# Side-chain recognition between a nanobody and an HMA domain-containing protein

A glycine, with no side chain to shield its backbone, lies in a loop at the binding site of the target, an HMA domain-containing protein from Camelineae. All structures here are computed, and each change in binding is a model's prediction rather than a measurement.

Target: MQGETVKFKMDVSDQNIKREAMRVVWMFSGVIMVDVEELGIVKVKGIFDKIEMRIKLQEIDNSVDIIIPVPEHEHSFLIPPKLKFPFKALNVRLIRDAMEVIWEFPGVTSVEVNKDDVQLEVNDGDFDKIAMAAKLKDIDENVSVGIKAGPDDVQTPDNGTS

Starting nanobody: QVQLVESGGGLVQAGGSLRLSCAASGFIFFINNMGWYRQAPGKQRELVAAITADEYTTYADFVKGRFTISRGNAKNTVYLQMNSLSVEDTAVYYCATLVVRRGGDYYAAYWGQGTQVTVSS

A model of the two together, with the target as the first chain:
């Protein structure tokens, strides 16, 4: 149960259901990554009580259950570029506020807290990335937000534009 | 691999003070709840103090304002300041990562090795 990746059987294809599920998941202190790319699966990584999370998610969809993970040696060296939102400083409240913004965008399927760089990493999906960056910058006037898509022609944000 | 390393225990006379520290590594410290437990000889391990990621604190009734839990997120460290110590405080003190259960109870997900506190009269 501790320091693990847990798969929940849950259909989050409806954006309202997805948003409510993410409010539940990200209220658990210790969660560091959520991924919903696999249809009917909510994948959560971190240090949290998976039985309590299942119970809370069942308040949204009473059919939610924990799936015994299939052993797979997922491995890929090449991961698609992610949007990186570095913060000047993070606390759990800022993370919760940021998740309220991020998961409102229907194309979001994966979000991770990067412990080394004090940043949030979001999949590079089909959503308005400029609007997301602008909303994240509005959360706290001290937040520094940048978008990095790779080492090629990278530009550093200035006054919240790029 | 979560690691929790306690320090600051030792022998102290009744009425004295000690400050325990717990250095944490192998996980993202600032998003996790932390706590101190103790186990006296012949007794079950009991929660002493907890501090959430939001920095809300909870203390066992026996603490009676004598102990203060705090955290230094920049240093990945949780502290327990113990004042007005008495013989009943003699125990091994454990740092732990805490998970909240239904009803607001905590349980420990990972433990440190413990540090001995001995209070002599």
């Amino acid at each position: 149960m501790q320091g693990e990746t847990v798969k929940f059987k849950m259909d989050v294809s409806d954006q309202n259901i997805k948003r409510e599920a993410m409010r539940v998941v990200w209220m658990f202190s210790g969660v560091i990554m959520v991924d919903v790319e696999e249809l009917g699966i909510v994948k959560v990584k971190g240090i949290f009580d998976k039985i309590e999370m299942r119970i809370k998610l069942q308040e949204i969809d009473n059919s939610v259950d924990i799936i015994i993970p299939v052993p797979e040696h997922e491995h890929s060296f090449l991961i698609p570029p992610k949007l990186k939102f570095p913060f000047k400083a993070l606390n759990v409240r800022l993370i919760r506020d940021a998740m309220e913004v991020i998961w409102e965008f229907p194309g979001v399927t994966s979000v991770e807290v990067n412990k080394d760089d004090v940043q949030l990493e979001v999949n590079d999906g089909d959503f308005d990335k400029i609007a997301m960056a602008a909303k994240l910058k509005d959360i706290d006037e001290n937040v520094s937000v940048g978008i990095k898509a790779g080492p090629d022609d990278v530009q550093t944000p200035d006054n919240g534009t790029s | 691999q979560v690691q929790l390393v306690e320090s600051g225990g030792g022998l102290v006379q009744a009425g004295g003070s000690l400050r325990l520290s717990c250095a944490a590594s192998g996980f993202i410290f600032f998003i996790n709840n932390m706590g101190w437990y103790r186990q006296a000889p012949g007794k079950q391990r009991e929660l002493v103090a907890a501090i959430t990621a939001d920095e809300y604190t909870t203390y066992a009734d026996f603490v009676k304002g004598r102990f203060t839990i705090s955290r230094g997120n920049a240093k990945n460290t949780v502290y327990l300041q113990m004042n007005s110590l008495s013989v009943e405080d003699t125990a091994v003190y454990y740092c732990a990562t805490l998970v909240v259960r239904r009803g607001g109870d905590y349980y420990a997900a990972y433990w440190g090795q413990g540090t001995q506190v001995t209070v002599s009269s």

Residues are numbered sequentially along each chain, not by an antibody scheme. Each step makes a substitution in the baseline, the best nanobody so far.

Step 1. F30L shrinks a CDR1 side chain resting against target L90, N91 and I95. The F30L form is predicted to perform worse than the baseline. It cannot be placed reliably on the target, so the value of the ring's broad surface is only an inference.

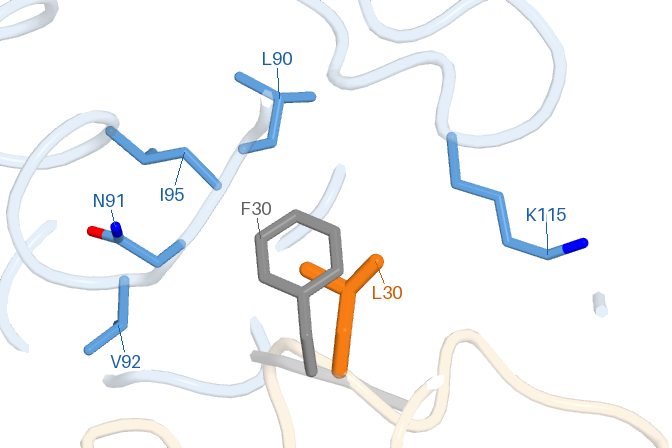
F30L near target L90, N91 and I95, with the old side chain gray, the new one orange and target residues blue. Dashes in these pictures mark polar contacts in a single prediction; a bond that most other predictions lack is treated as absent in the text.

Step 2. Y110K replaces a CDR3 tyrosine that lies against target Q2 and I47 and hydrogen-bonds to the backbone of target G3. The substitution is predicted to reduce affinity. No dependable binding geometry emerges; flexible lysine probably cannot stand in for a ring with a fixed hydroxyl.

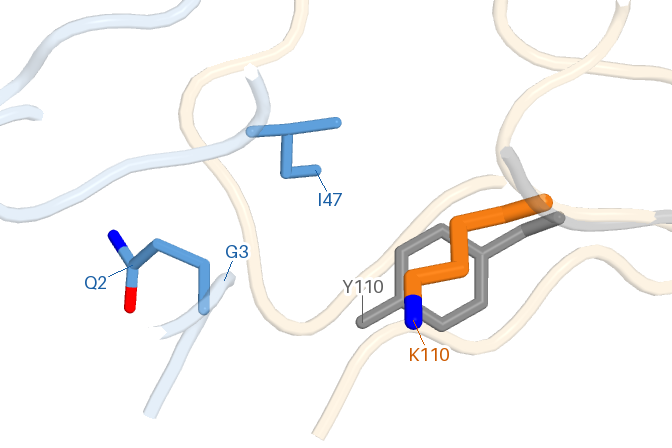
Y110K near target Q2, G3 and I47.

Step 3. V100S alters a CDR3 valine that only grazes target D49. With serine present, modelled binding appears enhanced, and V100S enters the baseline. Serine is just as marginal against D49, while binder F27 gains contact with target Q2. A smaller residue may let the loops settle differently, though the local contacts do not explain the gain.

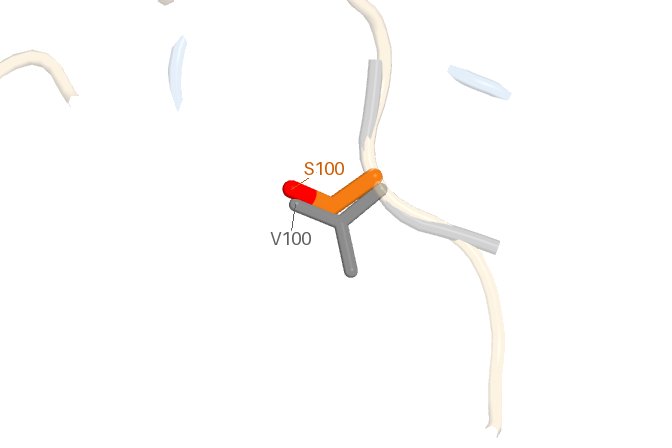
V100S, with no target residue near enough to draw.

Step 4. F30V puts a short, branched side chain where the ring now meets target L90, N91, I95 and K115. In the prediction, this form performs far worse than the baseline. Valine merely brushes target L90 and V92 and seems too short to reach I95. A new hydrogen bond from binder Y107 to target D49 does not compensate.

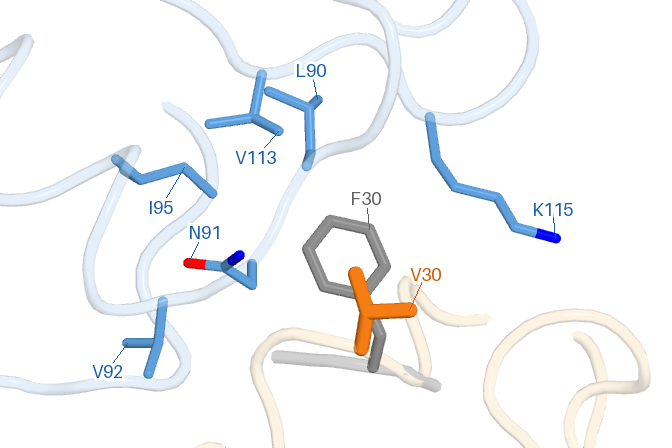
F30V near target L90, V92, I95 and K115.

Step 5. N33V removes a CDR1 amide in faint contact with target S29. It is predicted to reduce affinity sharply. The complex is too uncertain to read, but asparagine may support the loop's shape or offer S29 a polar partner, which valine cannot be.

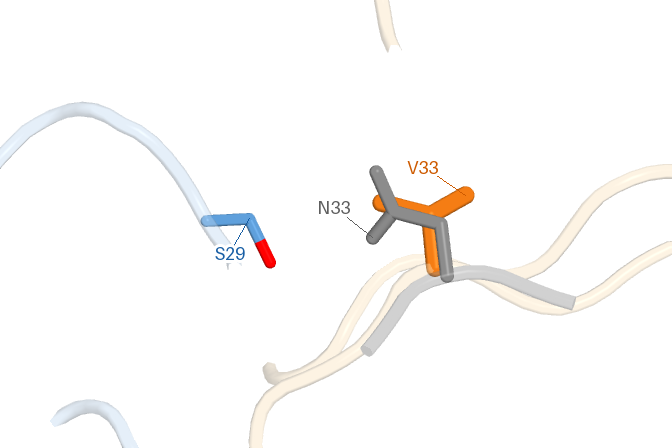
N33V beside target S29.

Step 6. Y56G deletes a CDR2 side chain that skims target R93. Computed binding appears essentially unaffected, and the baseline keeps its tyrosine. Glycine makes no lasting contact, suggesting that the ring contributes little.

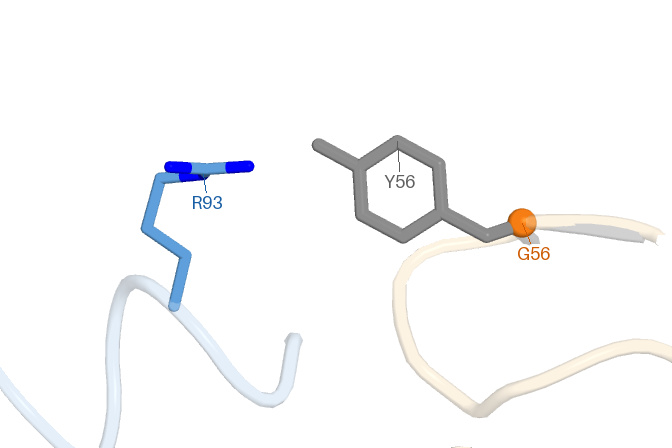
Y56G beside target R93.

Step 7. N32V changes a CDR1 asparagine in light contact with target G30 and I47. The N32V form is expected to bind less well than the baseline. Valine touches the same residues just as lightly, so the contacts leave the loss unexplained.

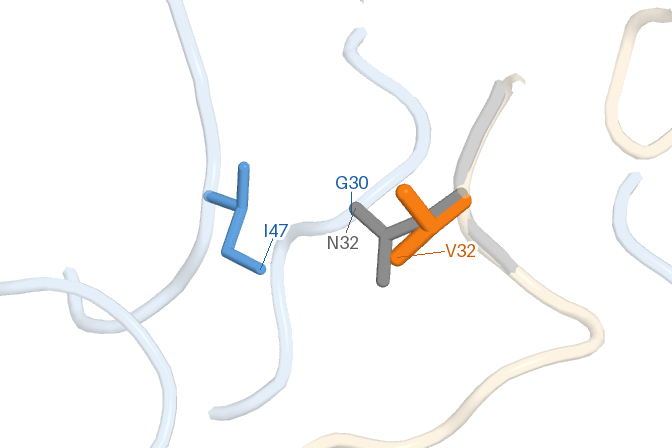
N32V near target G30 and I47.

Step 8. F30L, now alongside S100, removes the ring from target L90, N91, I95 and K115. Compared with the baseline, it is predicted to lower affinity. Leucine keeps L90 and N91 but loses I95 and K115, which suggests that reach matters as well as hydrophobicity.

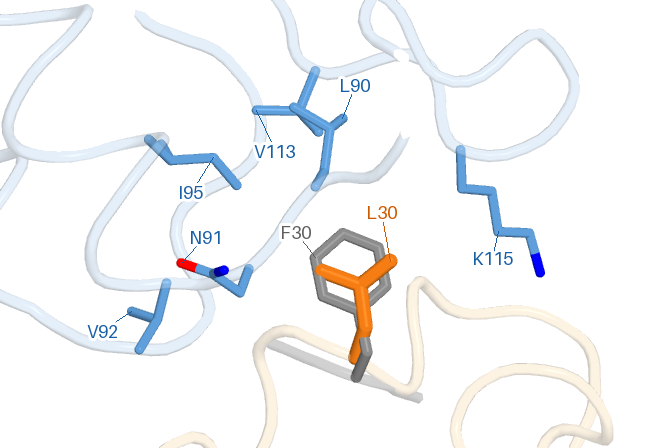
F30L near target L90, N91, I95 and K115.

Step 9. Y107Q exchanges a CDR3 ring lying against target D49 for an amide. Modelled binding appears little changed, and the substitution is not kept. Glutamine finds no consistent partner, and binder R102 loses a salt bridge to target E52. Neither that bridge nor the ring contact seems essential.

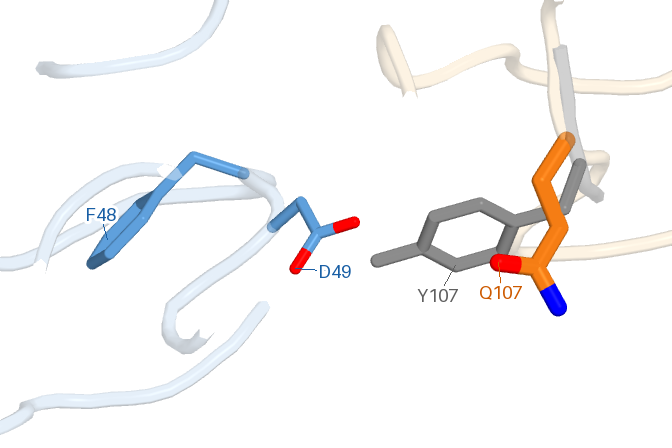
Y107Q near target F48 and D49.

Step 10. F27D puts a carboxylate where a CDR1 ring meets target Q2 and I47. This form is predicted to perform far worse than the baseline, with no trustworthy placement on the target. Aspartate is costly to remove from water and probably suits this partly nonpolar setting poorly.

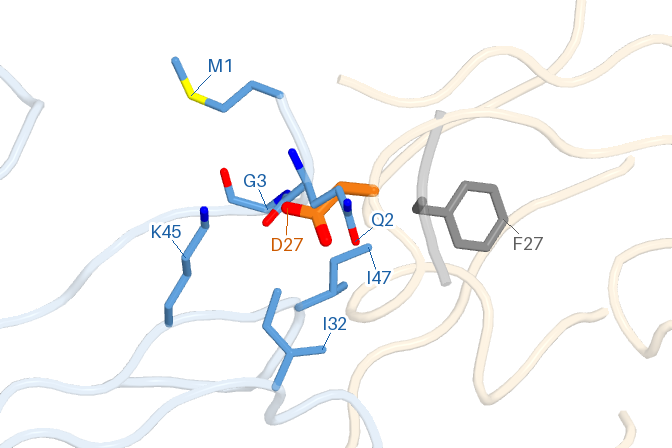
F27D, laid onto the earlier design's pose, near target Q2 and I47.

Step 11. S100K lengthens and charges the CDR3 residue at the fringe of target D49. It is predicted to reduce affinity greatly. The binding geometry is unresolved, but the order of serine, then valine, then lysine suggests limited room, whatever attraction the nearby aspartate might offer.

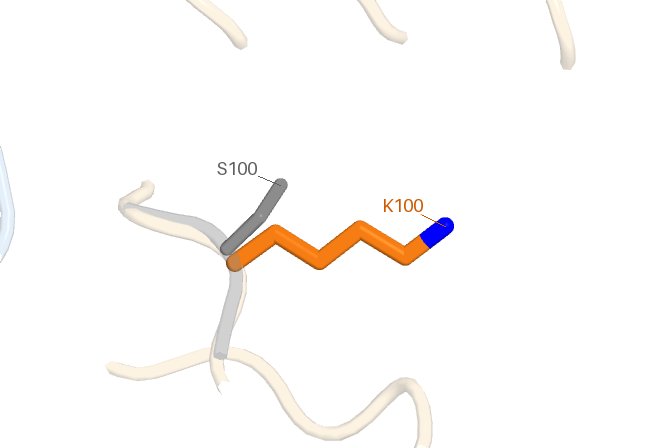
S100K, with no target residue within drawing range.

Step 12. I28W enlarges a CDR1 residue that nestles against target I32 and K115 and shares a backbone hydrogen bond with target Q2. With tryptophan present, computed binding appears greatly diminished. No credible complex results, perhaps because the indole is too bulky to fit against the target's strands.

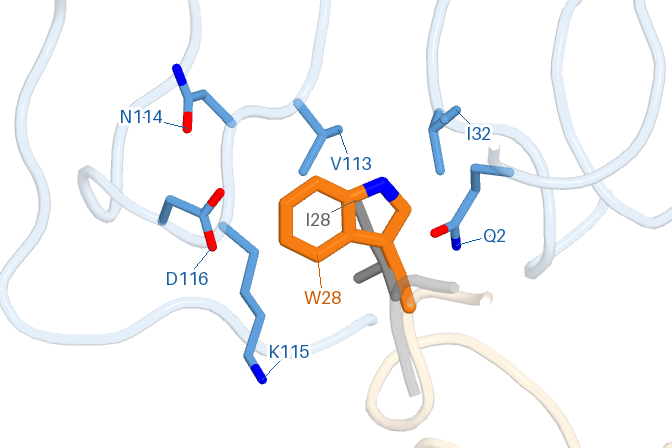
I28W near target Q2, I32, V113 and K115.

Step 13. G26I adds a side chain to a CDR1 glycine that just reaches target Q2. The G26I form fares far worse than the baseline in the prediction, and its position on the target is uncertain. Isoleucine may crowd Q2 or forbid a backbone bend that glycine allows.

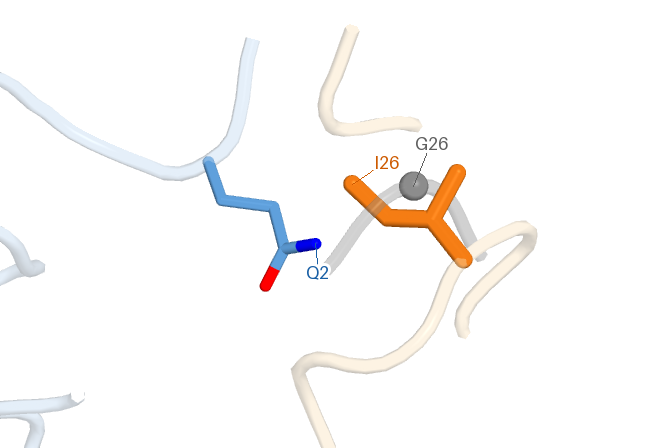
G26I, laid onto the earlier design's pose, beside target Q2.

Step 14. F27L trades the ring against target Q2 and I47 for a smaller aliphatic group. It is predicted to enhance affinity and joins V100S in the baseline. Leucine retains only Q2, and binder F30 loses contact with target K115. These losses do not explain the gain, although leucine, unlike aspartate, may preserve nonpolar packing while letting CDR1 adjust.

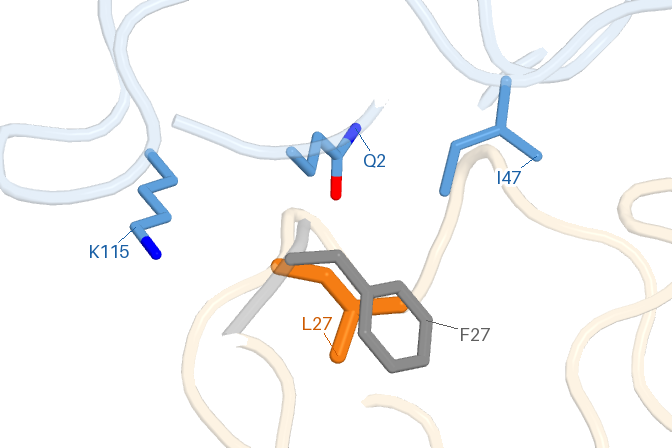
F27L near target Q2, I47 and K115.

Step 15. Y110V removes the tyrosine that rests on target I47 and hydrogen-bonds to the backbone of target G3. Modelled binding appears much diminished. Valine only brushes target M1, and a backbone hydrogen bond gained between binder D54 and target R93 does not offset the change. Losing both ring and hydroxyl is the likely cause.

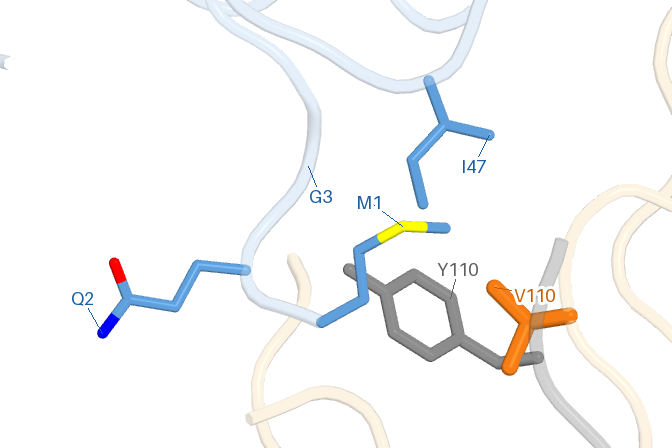
Y110V near target M1, G3 and I47.

Step 16. F30M sets a flexible chain in place of the ring spanning target L90, N91 and I95. This form is expected to perform worse than the baseline. Methionine holds only L90 and, like leucine and valine, apparently covers too little of the patch.

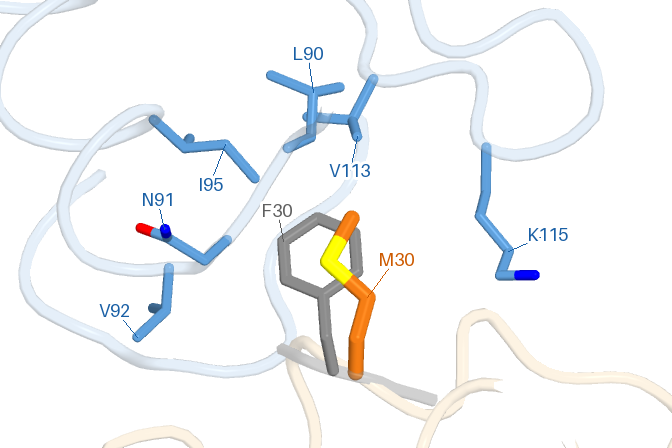
F30M near target L90, N91 and I95.

Step 17. Y110W places a larger aromatic group where tyrosine engages target G3 and I47. The substitution is predicted to weaken binding. Tryptophan makes no persistent target contact, suggesting that tyrosine's shape and hydroxyl matter more than aromatic character alone.

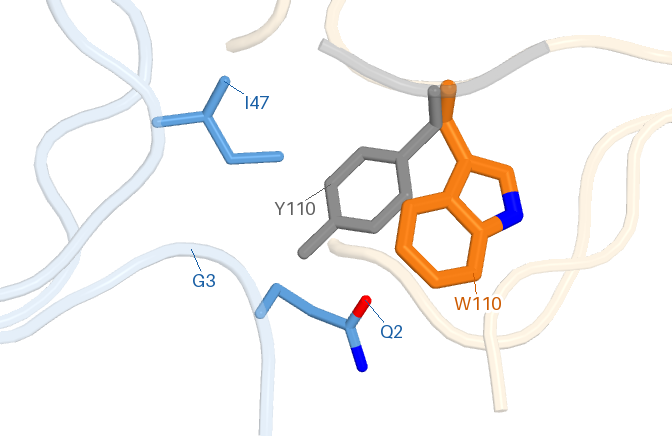
Y110W near target Q2, G3 and I47.

Step 18. I31L moves the branch point of a CDR1 residue that lies against target G30 and I32, its backbone hydrogen-bonded to that of G30. With leucine present, computed binding appears enhanced, and I31L is kept. The backbone bond persists while the side chain now meets target V92, I95 and V113. Binder framework residue N73 also gains contact with target L90 and a hydrogen bond to its backbone. Branching farther from the main chain probably lets leucine reach this hydrophobic cluster.

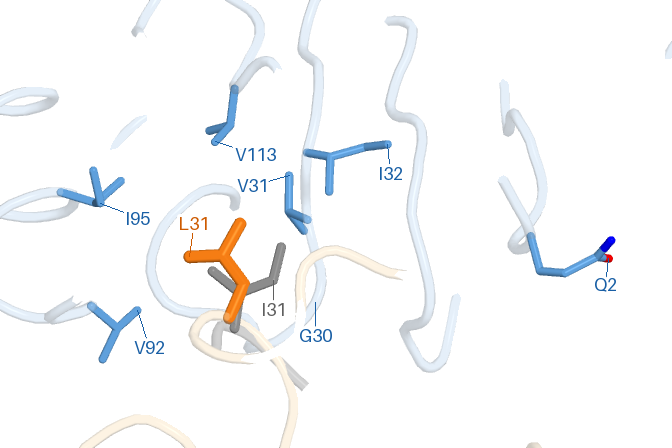
I31L near target G30, I32, V92, I95 and V113.

The best design carries V100S, F27L and I31L. It is predicted to bind far better than the start, with moderate confidence in its modelled interface.

Final nanobody: QVQLVESGGGLVQAGGSLRLSCAASGLIFFLNNMGWYRQAPGKQRELVAAITADEYTTYADFVKGRFTISRGNAKNTVYLQMNSLSVEDTAVYYCATLVSRRGGDYYAAYWGQGTQVTVSS

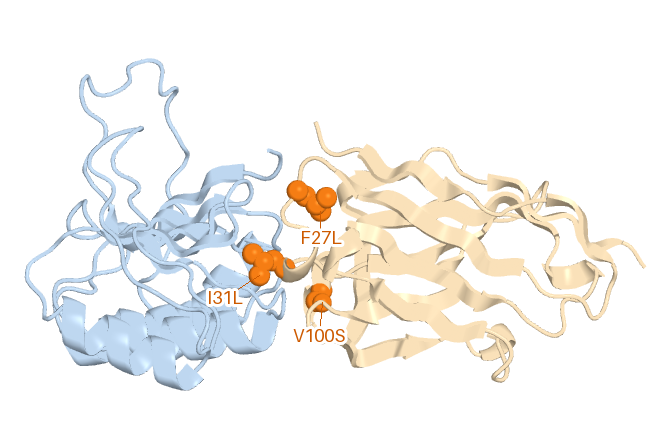
The final complex, with the target pale blue, the binder pale orange and the side chains from F27L, I31L and V100S as orange spheres.

The predictions favor a binder whose CDR1 presents well-fitted hydrophobic side chains. Binder I28 meets target M1, I32, V113 and K115, while binder F30 spreads its ring over target F87, L90, N91, V92 and I95. Binder L31 combines a backbone bond to target G30 with packing against target V92, I95 and V113. Around these, the favored binder residues are glycine at 26, leucine at 27 and asparagine at 32 and 33, the last hydrogen-bonding to target S29 in the final model.

In CDR3, the predictions favor tyrosine at 110, joining target G3 and I47, and a small serine at 100. Binder Y56 and Y107 each tolerate the one replacement tried, and contacts such as the salt bridge from binder D54 to target R96 remain untested. The computed results argue against nonaromatic replacements at binder position 30, loss of tyrosine at 110, aspartate at 27, valine at 32 or 33, and added bulk at 26, 28 or 100. A residue that scarcely meets the target is not necessarily free to change.